# A minibinder interface with a DUF4259 domain-containing protein

The target is a DUF4259 domain-containing protein from Streptomycetaceae.

Target sequence: MSDLWDCEDRRMVRVGEFFLAEDDESALRVGPRRSHDFPAVPCDGIYPDEAVLRWEAQLTGTRSTLRDVVPMANDGFTVFAVPEPLCGALAAAGSARLRAAARAWAEAASEPDDEISPANAADLLERVAALAGSRAEEHLDLYCWYFAP

Starting binder sequence: KEYKSAREYRKAYKKGEPIKTEAAEDLKPEIMKALLESMSPEERKKYEKVILKYIKEYEEWKKKQ

Backbone model:
Amino acid sequence: MSDLWDCEDRRMVRVGEFFLAEDDESALRVGPRRSHDFPAVPCDGIYPDEAVLRWEAQLTGTRSTLRDVVPMANDGFTVFAVPEPLCGALAAAGSARLRAAARAWAEAASEPDDEISPANAADLLERVAALAGSRAEEHLDLYCWYFAP
Amino acid sequence: KEYKSAREYRKAYKKGEPIKTEAAEDLKPEIMKALLESMSPEERKKYEKVILKYIKEYEEWKKKQ
């Protein structure tokens, strides 16, 4: 193609957020502009779609099919809804249970481009659990947007 | 084209070539510009240089098409 493209540099950009929104249309307005009406938790350097499915399996013993609001396509951008069984489990889990799920996730994420320390995994998971815990009072749902050019 | 997961998208990309499709190719620069506007200082340390390089290269590539 063009000598001007540097595919290795693009592979370094992997960013996203877990965030609360009222519905799918509201969720679409958030994305990389971070136009939040409600709290959000940033993440980077992970595959959040795989992460949420691992968290769900660890905390509930089941695994949902993720509901895409924006499917992962050639622009490298996606928005998905976090499964409600996971949101319920996150809201109910104590710190010890969240840390155990985070350790399991960190151990499973062993590839060079998918590494996370147990401490960072626990911090992210605890912050996401706090979002899940606050969603029902506000009649909100938990989503994630993700971008990897 | 739609991918089953972020990892499947990444695998398609690992061949060292720009991912091209019939649709949405113009969205990458817009998404990257929006991200630059919203970044924290820590995120800028990690990503700003790479994002600016990509935007420049994409715009130059587009002129040649």
């Amino acid at each position: 193609m063009s000598d001007l493209w540097d595919c290795e540099d693009r592979r370094m950009v992997r960013v996203g957020e877990f965030f609360l929104a009222e519905d799918d249309e509201s969720a679409l307005r958030v994305g990389p502009r971070r136009s939040h009406d409600f709290p959000a938790v940033p993440c980077d350097g992970i595959y959040p779609d795989e992460a949420v499915l691992r968290w769900e399996a660890q905390l509930t013993g089941t695994r949902s099919t993720l509901r895409d609001v924006v499917p992962m396509a050639n622009d490298g951008f996606t928005v998905f809804a976090v499964p409600e069984p996971l949101c319920g489990a996150l809201a109910a889990a104590g710190s010890a249970r969240l840390r155990a799920a985070a350790r399991a996730w960190a151990e499973a994420a062993s590839e060079p481009d998918d590494e996370i320390s147990p401490a960072n995994a626990a911090d992210l998971l605890e912050r996401v659990a706090a979002l899940a815990g606050s969603r029902a009072e506000e009649h909100l749902d938990l989503y994630c947007w993700y971008f990897a050019p | 084209k739609e991918y089953k997961s972020a990892r499947e998208y990444r695998k398609a990309y690992k061949k060292g070539e720009p991912i091209k499709t019939e649709a949405a190719e113009d969205l990458k620069p817009e998404i990257m510009k929006a991200l630059l506007e919203s970044m924290s200082p820590e995120e800028r340390k990690k990503y700003e240089k790479v994002i600016l390089k990509y935007i420049k290269e994409y715009e130059e590539w587009k002129k040649k098409q």

Every structure and binding outcome described here is a computational prediction rather than a measurement.

## The first and third helices

With Y9->Q applied to the starting binder, binding is predicted to weaken. Y9, in the first helix, lies against target M72, A73, N74 and G76 and hydrogen-bonds to the N74 backbone. Glutamine can form hydrogen bonds but lacks the broad ring that probably suits this loop. The mutant has no reliable placement on the target, and Y9 stays.

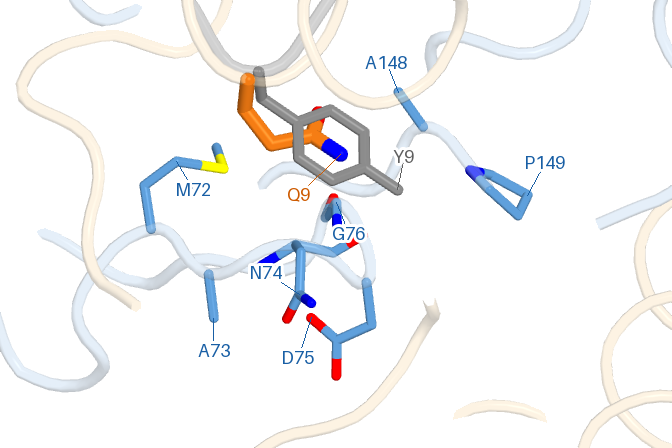
Y9->Q beside target M72, A73, N74 and G76, with the old side chain in gray, the new one in orange and target residues in blue. Each close-up shows one of several predicted models, with close polar atoms joined by dashes; the text goes by what most predictions agree on, which may be fewer bonds.

The mutant combining Y13->F and K53->M looks like a step backward in the predictions. Y13, in the first helix, rests on target R10 and R11 and hydrogen-bonds to the former, while K53, in the third, forms a salt bridge with target D6. The mutations remove a hydroxyl and a charge, and either loss could matter. No dependable complex emerges, so the starting design stands.

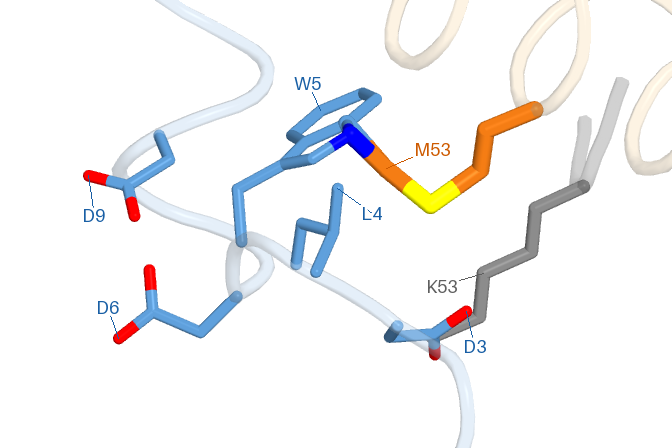
K53->M near target W5, D6 and D9.

Modelling estimates that Y47->M with Y54->F diminishes binding. Both sit in the third helix, where binder Y47 covers target V13 and V15 and hydrogen-bonds to D44, while Y54 has no consistent contact. Methionine cannot supply that hydrogen bond, making it the likelier cause, although the mutant's position is uncertain and neither mutation is tested alone. Both are dropped.

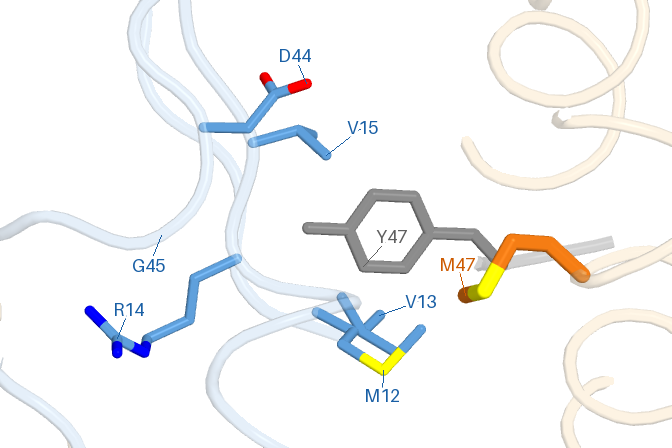
Y47->M among target V13, V15 and D44.

If E43->K is introduced, binding is expected to weaken sharply. E43, also in the third helix, forms a salt bridge with target R34. Lysine would put a positive charge beside that arginine, plausibly turning attraction into repulsion. The binder no longer docks convincingly, and the starting sequence remains the best design so far.

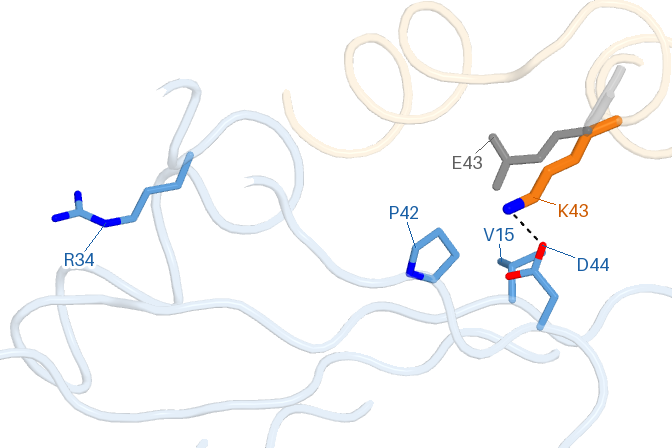
E43->K near target R34 and D44.

## The connecting loop and the middle helix

With P18->V applied, predicted binding is enhanced. In the loop after the first helix, proline makes no lasting contact, whereas valine settles against target N74. Binder K1 also gains a backbone hydrogen bond to N74, and binder D26 meets target P32. The branched side chain, or release from proline's backbone constraint, may help the loop fit. This mutant becomes the best design so far.

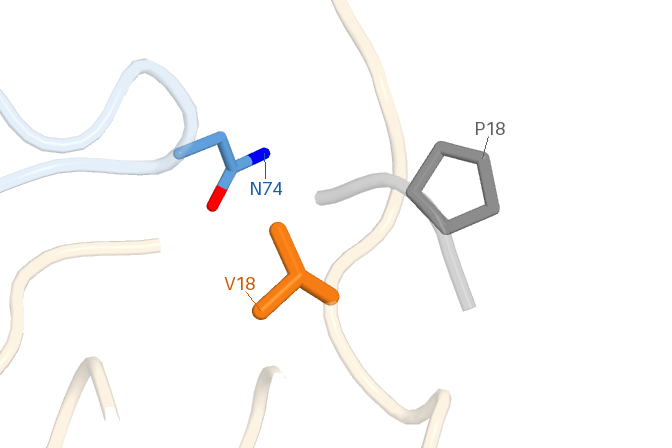
P18->V beside target N74, with the old binder laid onto the new pose.

The mutant carrying Y13->L, I31->L and K46->R looks like an improvement in computed binding. L13 trades tyrosine's contacts with target R10 for packing on P149, while L31, in the middle helix, gives up isoleucine's contacts with target P32 and R33. In the third helix, R46 keeps lysine's salt bridge to target D44, adds one to E17, hydrogen-bonds to the G16 backbone and leans on P42. Arginine's broad charged group suits such an acidic site, but its contribution cannot be separated from the others. All three mutations are carried forward.

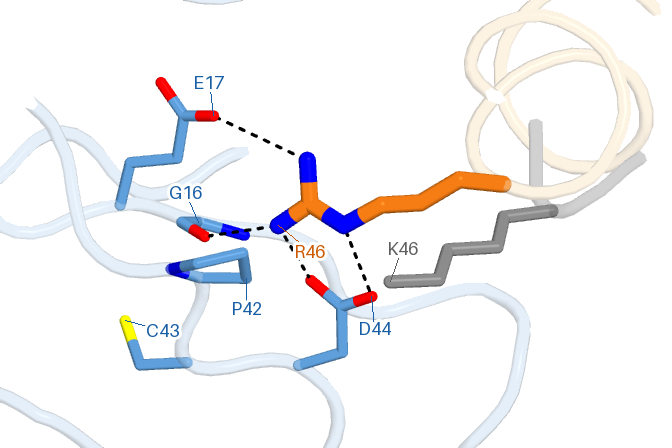
K46->R among target G16, E17, P42 and D44, with the old binder laid onto the new pose.

Modelling suggests that T21->H with L35->F leaves binding about the same. In the connecting loop, histidine rests on target N74, which threonine only grazes. In the middle helix, phenylalanine extends leucine's contact with target P32 and R33 to R34. However, binder E43 loses its salt bridge to R34, which may offset the added packing. Neither mutation is kept.

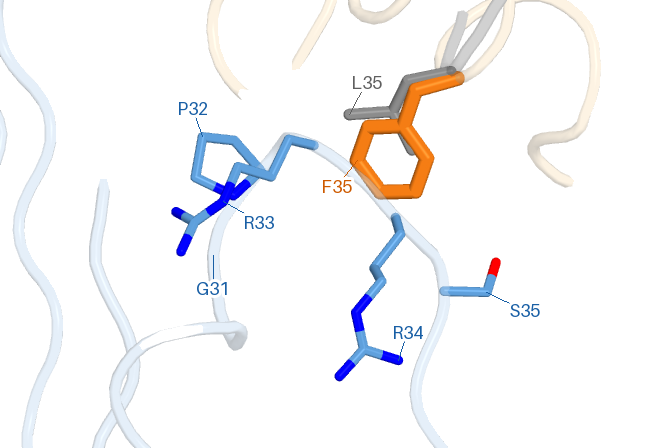
L35->F against target P32, R33 and R34.

## The first helix and the target's acidic residues

If R7->V is introduced, binding is predicted to fall steeply. R7, in the first helix, lies on target Y47 and E50 and forms salt bridges with E50 and D114. Valine still touches Y47 and E50 but is short and uncharged. Since packing survives while the salt bridges vanish, this patch appears to need the positive charge. R7 is retained.

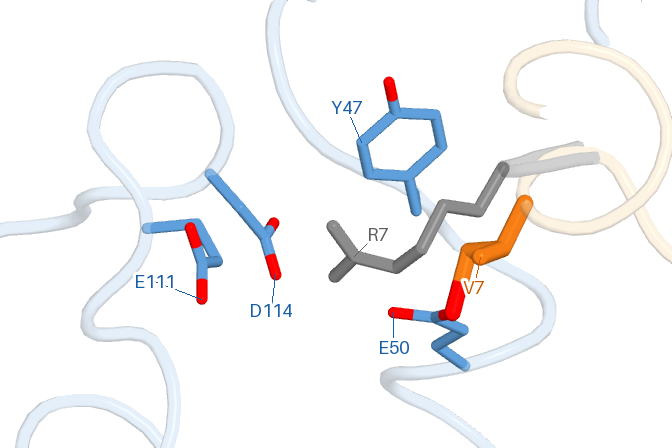
R7->V beside target Y47, E50 and D114.

With A6->T and Y54->L applied, computed binding is greatly enhanced. In the first helix, T6 preserves alanine's backbone hydrogen bond to target D49 and its contact with Y146, leaves target Y47, and adds packing and a further hydrogen bond to D49. A small hydroxyl-bearing side chain is a natural partner for aspartate. L54 only skims the target, where tyrosine rests on F147 and P149. The binder also shifts, and its Y9 hydrogen bond moves from the backbone of target N74 to that of A148. Either mutation could drive this reseating, and the pair enters the best design so far.

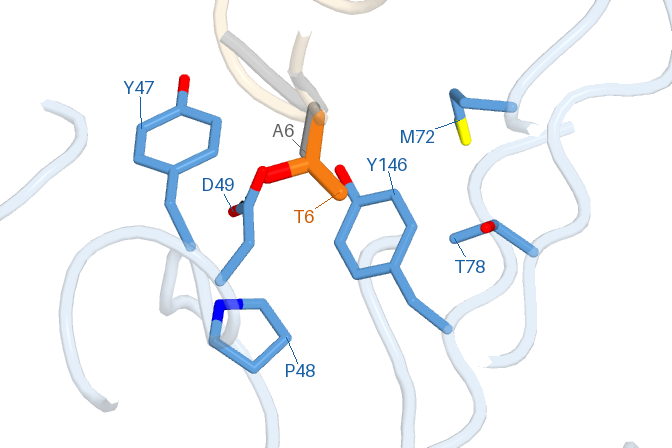
A6->T near target Y47, D49 and Y146.

The mutant with R10->F and V50->T appears to make little difference to predicted binding. Binder R10 hydrogen-bonds to the backbone of target R10 and R11 but sits close to the similarly charged R14. Phenylalanine gives up those bonds and removes the repulsion while still contacting target R14 and Y47, so the effects may cancel. In the third helix, threonine touches target V13 just as the similarly shaped valine does. The pair is not adopted.

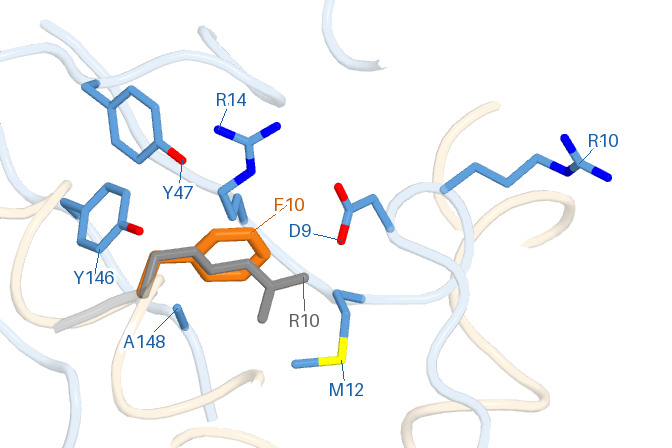
R10->F near target R10, R14 and Y47.

## The binder's amino terminus and the target loop around M72

Modelling estimates that S5->A with I19->L greatly diminishes binding. S5, just before the first helix, brushes target D49 and M72, and alanine brushes only M72. In the connecting loop, leucine loses isoleucine's faint contact with target N74. Binder K1 and Y9 also lose their hydrogen bonds to target N74 and A148. The mutated residues' own contacts hardly explain so large a decline, which may instead reflect altered loop shape. Both mutations are discarded.

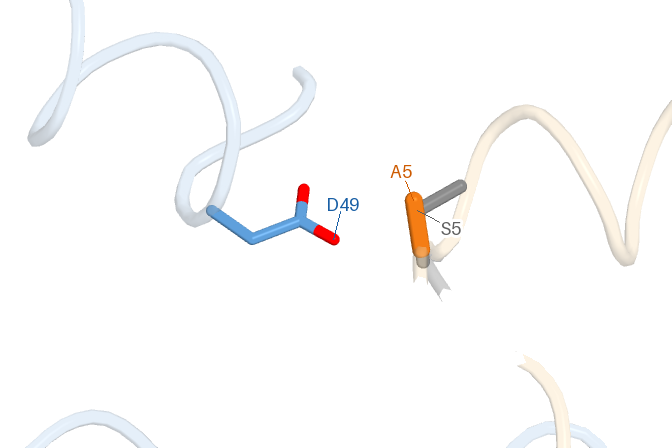
S5->A near target D49.

If Y3->L and K64->Y are introduced, binding is expected to weaken severely. Y3, in the amino-terminal loop, lies across target M72 and A73 and forms a backbone-to-backbone hydrogen bond with M72. Leucine scarcely reaches M72, the binder shifts, and its K1 and E2 lose hold of target N74 and P71. Position 64, near the end of the third helix, makes no stable contact in either form. The lost ring is therefore the more plausible cause, though it is not isolated, and neither mutation is kept.

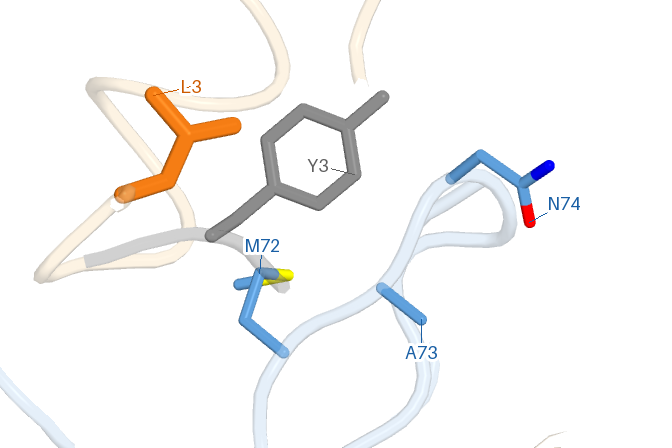
Y3->L beside target M72, A73 and N74.

## The target surfaces around R34, P71 and P32

With K1->M, M32->L and E43->R applied, predicted binding is greatly reduced. M1 lacks lysine's backbone hydrogen bond to target N74 and only grazes that loop. L32, in the middle helix, preserves methionine's packing on target F147 and P149. R43 abandons target R34 for salt bridges with E17 and D44. These contacts do not apportion the loss, and the best design so far is unchanged.

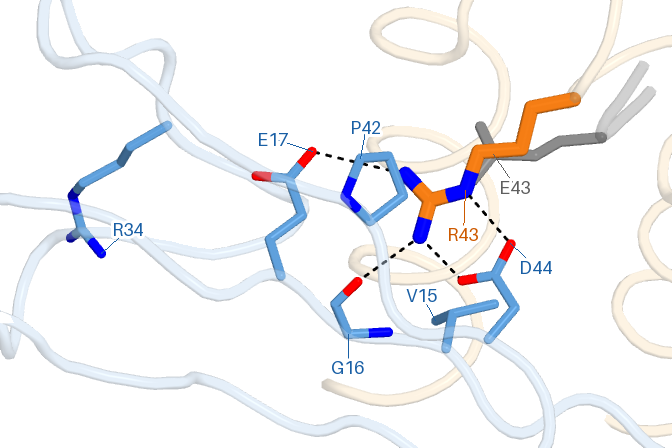
E43->R among target E17, R34 and D44.

The mutant with E43->R alone looks like a step backward in the predictions, though a smaller one. Arginine again pairs with target E17 and D44, and it hydrogen-bonds to the G16 backbone. However, the bridge to R34 is gone, binder S38 loses its backbone hydrogen bond to R34, and binder R46 loses its bridge to D44. The two binder arginines may compete for one acidic site. The steeper decline of the triple mutant suggests that K1->M, M32->L or both add a cost. E43 stays.

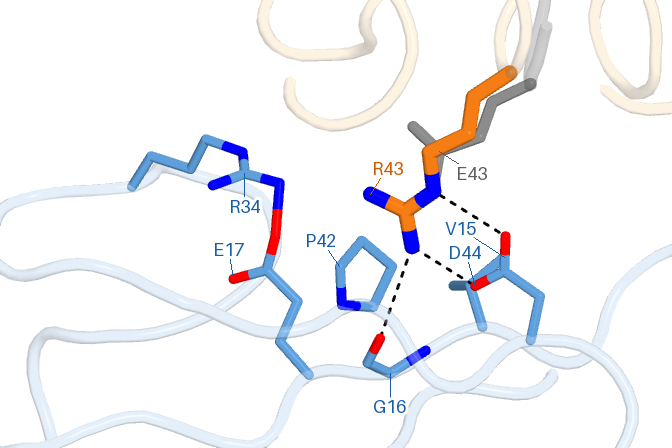
E43->R near target G16, E17, R34 and D44.

Modelling indicates that E2->N with Y58->L diminishes binding. In the amino-terminal loop, E2 rests on target P71, which the shorter asparagine barely reaches. In the third helix, L58 meets target W5, whereas tyrosine skims target R10 and P149. Binder R46 also loses its bridge to target D44, and binder Y47 its packing there. The new contact apparently does not repay these losses, and the pair is set aside.

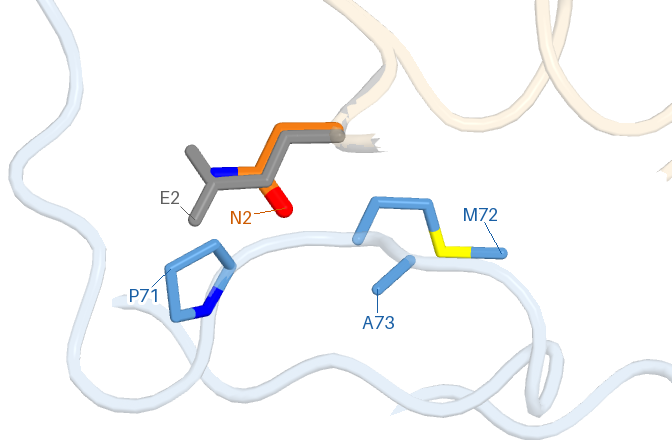
E2->N beside target P71, M72 and A73.

If L31->T and E57->F are introduced, binding is predicted to drop markedly. In the best design so far, L31 has come to lie against target P32, F77 and F147. The smaller, polar threonine leaves this hydrophobic patch and only brushes R33, and the binder shifts. Position 57, in the third helix, has no regular contact before or after. Lost packing at position 31 is the likelier explanation, although F57 could act indirectly. Neither mutation is retained.

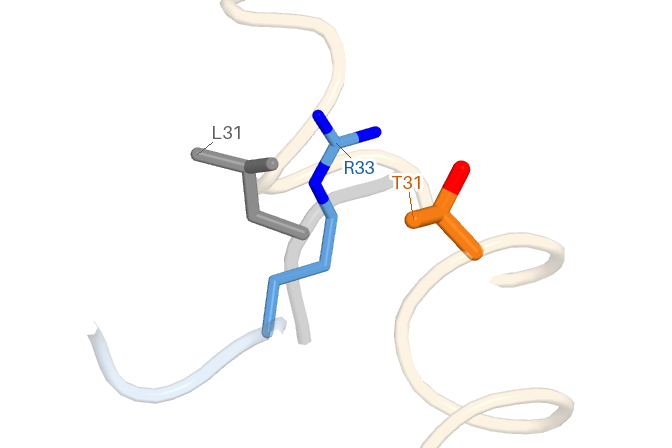
L31->T near target R33, with the old binder laid onto the new pose.

## The interface as a whole

The best design overall carries A6->T, Y13->L, P18->V, I31->L, K46->R and Y54->L. It has a confidently modelled interface and is predicted to bind far better than the starting binder.

Final binder sequence: KEYKSTREYRKALKKGEVIKTEAAEDLKPELMKALLESMSPEERKRYEKVILKLIKEYEEWKKKQ

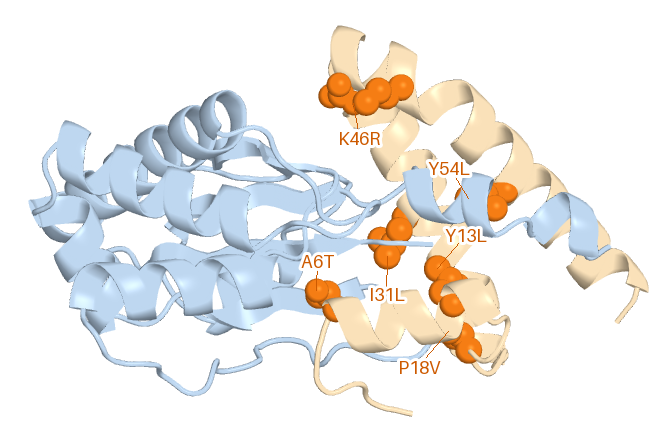
The final complex, with the target in pale blue, the binder in pale orange and side chains that differ from the start as orange spheres.

The predictions favor charges matched to individual target sites. The clearest cases, each supported by single mutations, are arginine at binder position 7 for target E50 and D114, and glutamate at 43 for target R34. They also favor tyrosine at 9 against the target's M72 loop and valine at 18 beside N74.

Evidence from combined mutations is less direct. It favors tyrosine at binder position 3 against target M72 and A73, and at 47 over V13, V15 and D44. It also supports threonine at 6 for target D49, arginine at 46 for D44, and a hydrophobic leucine at 31 for P32, F77 and F147. Binder positions 10, 21, 35 and 50 appear more tolerant in the pairs tested.

The predictions argue against a positive charge at binder position 43, a short neutral residue at 7, and replacing the tyrosines at 3, 9 or 47 with non-aromatic side chains. They also counsel caution in the binder's loops, where even conservative mutations accompany a large loss, and against counting a new contact as a gain when it displaces an established one.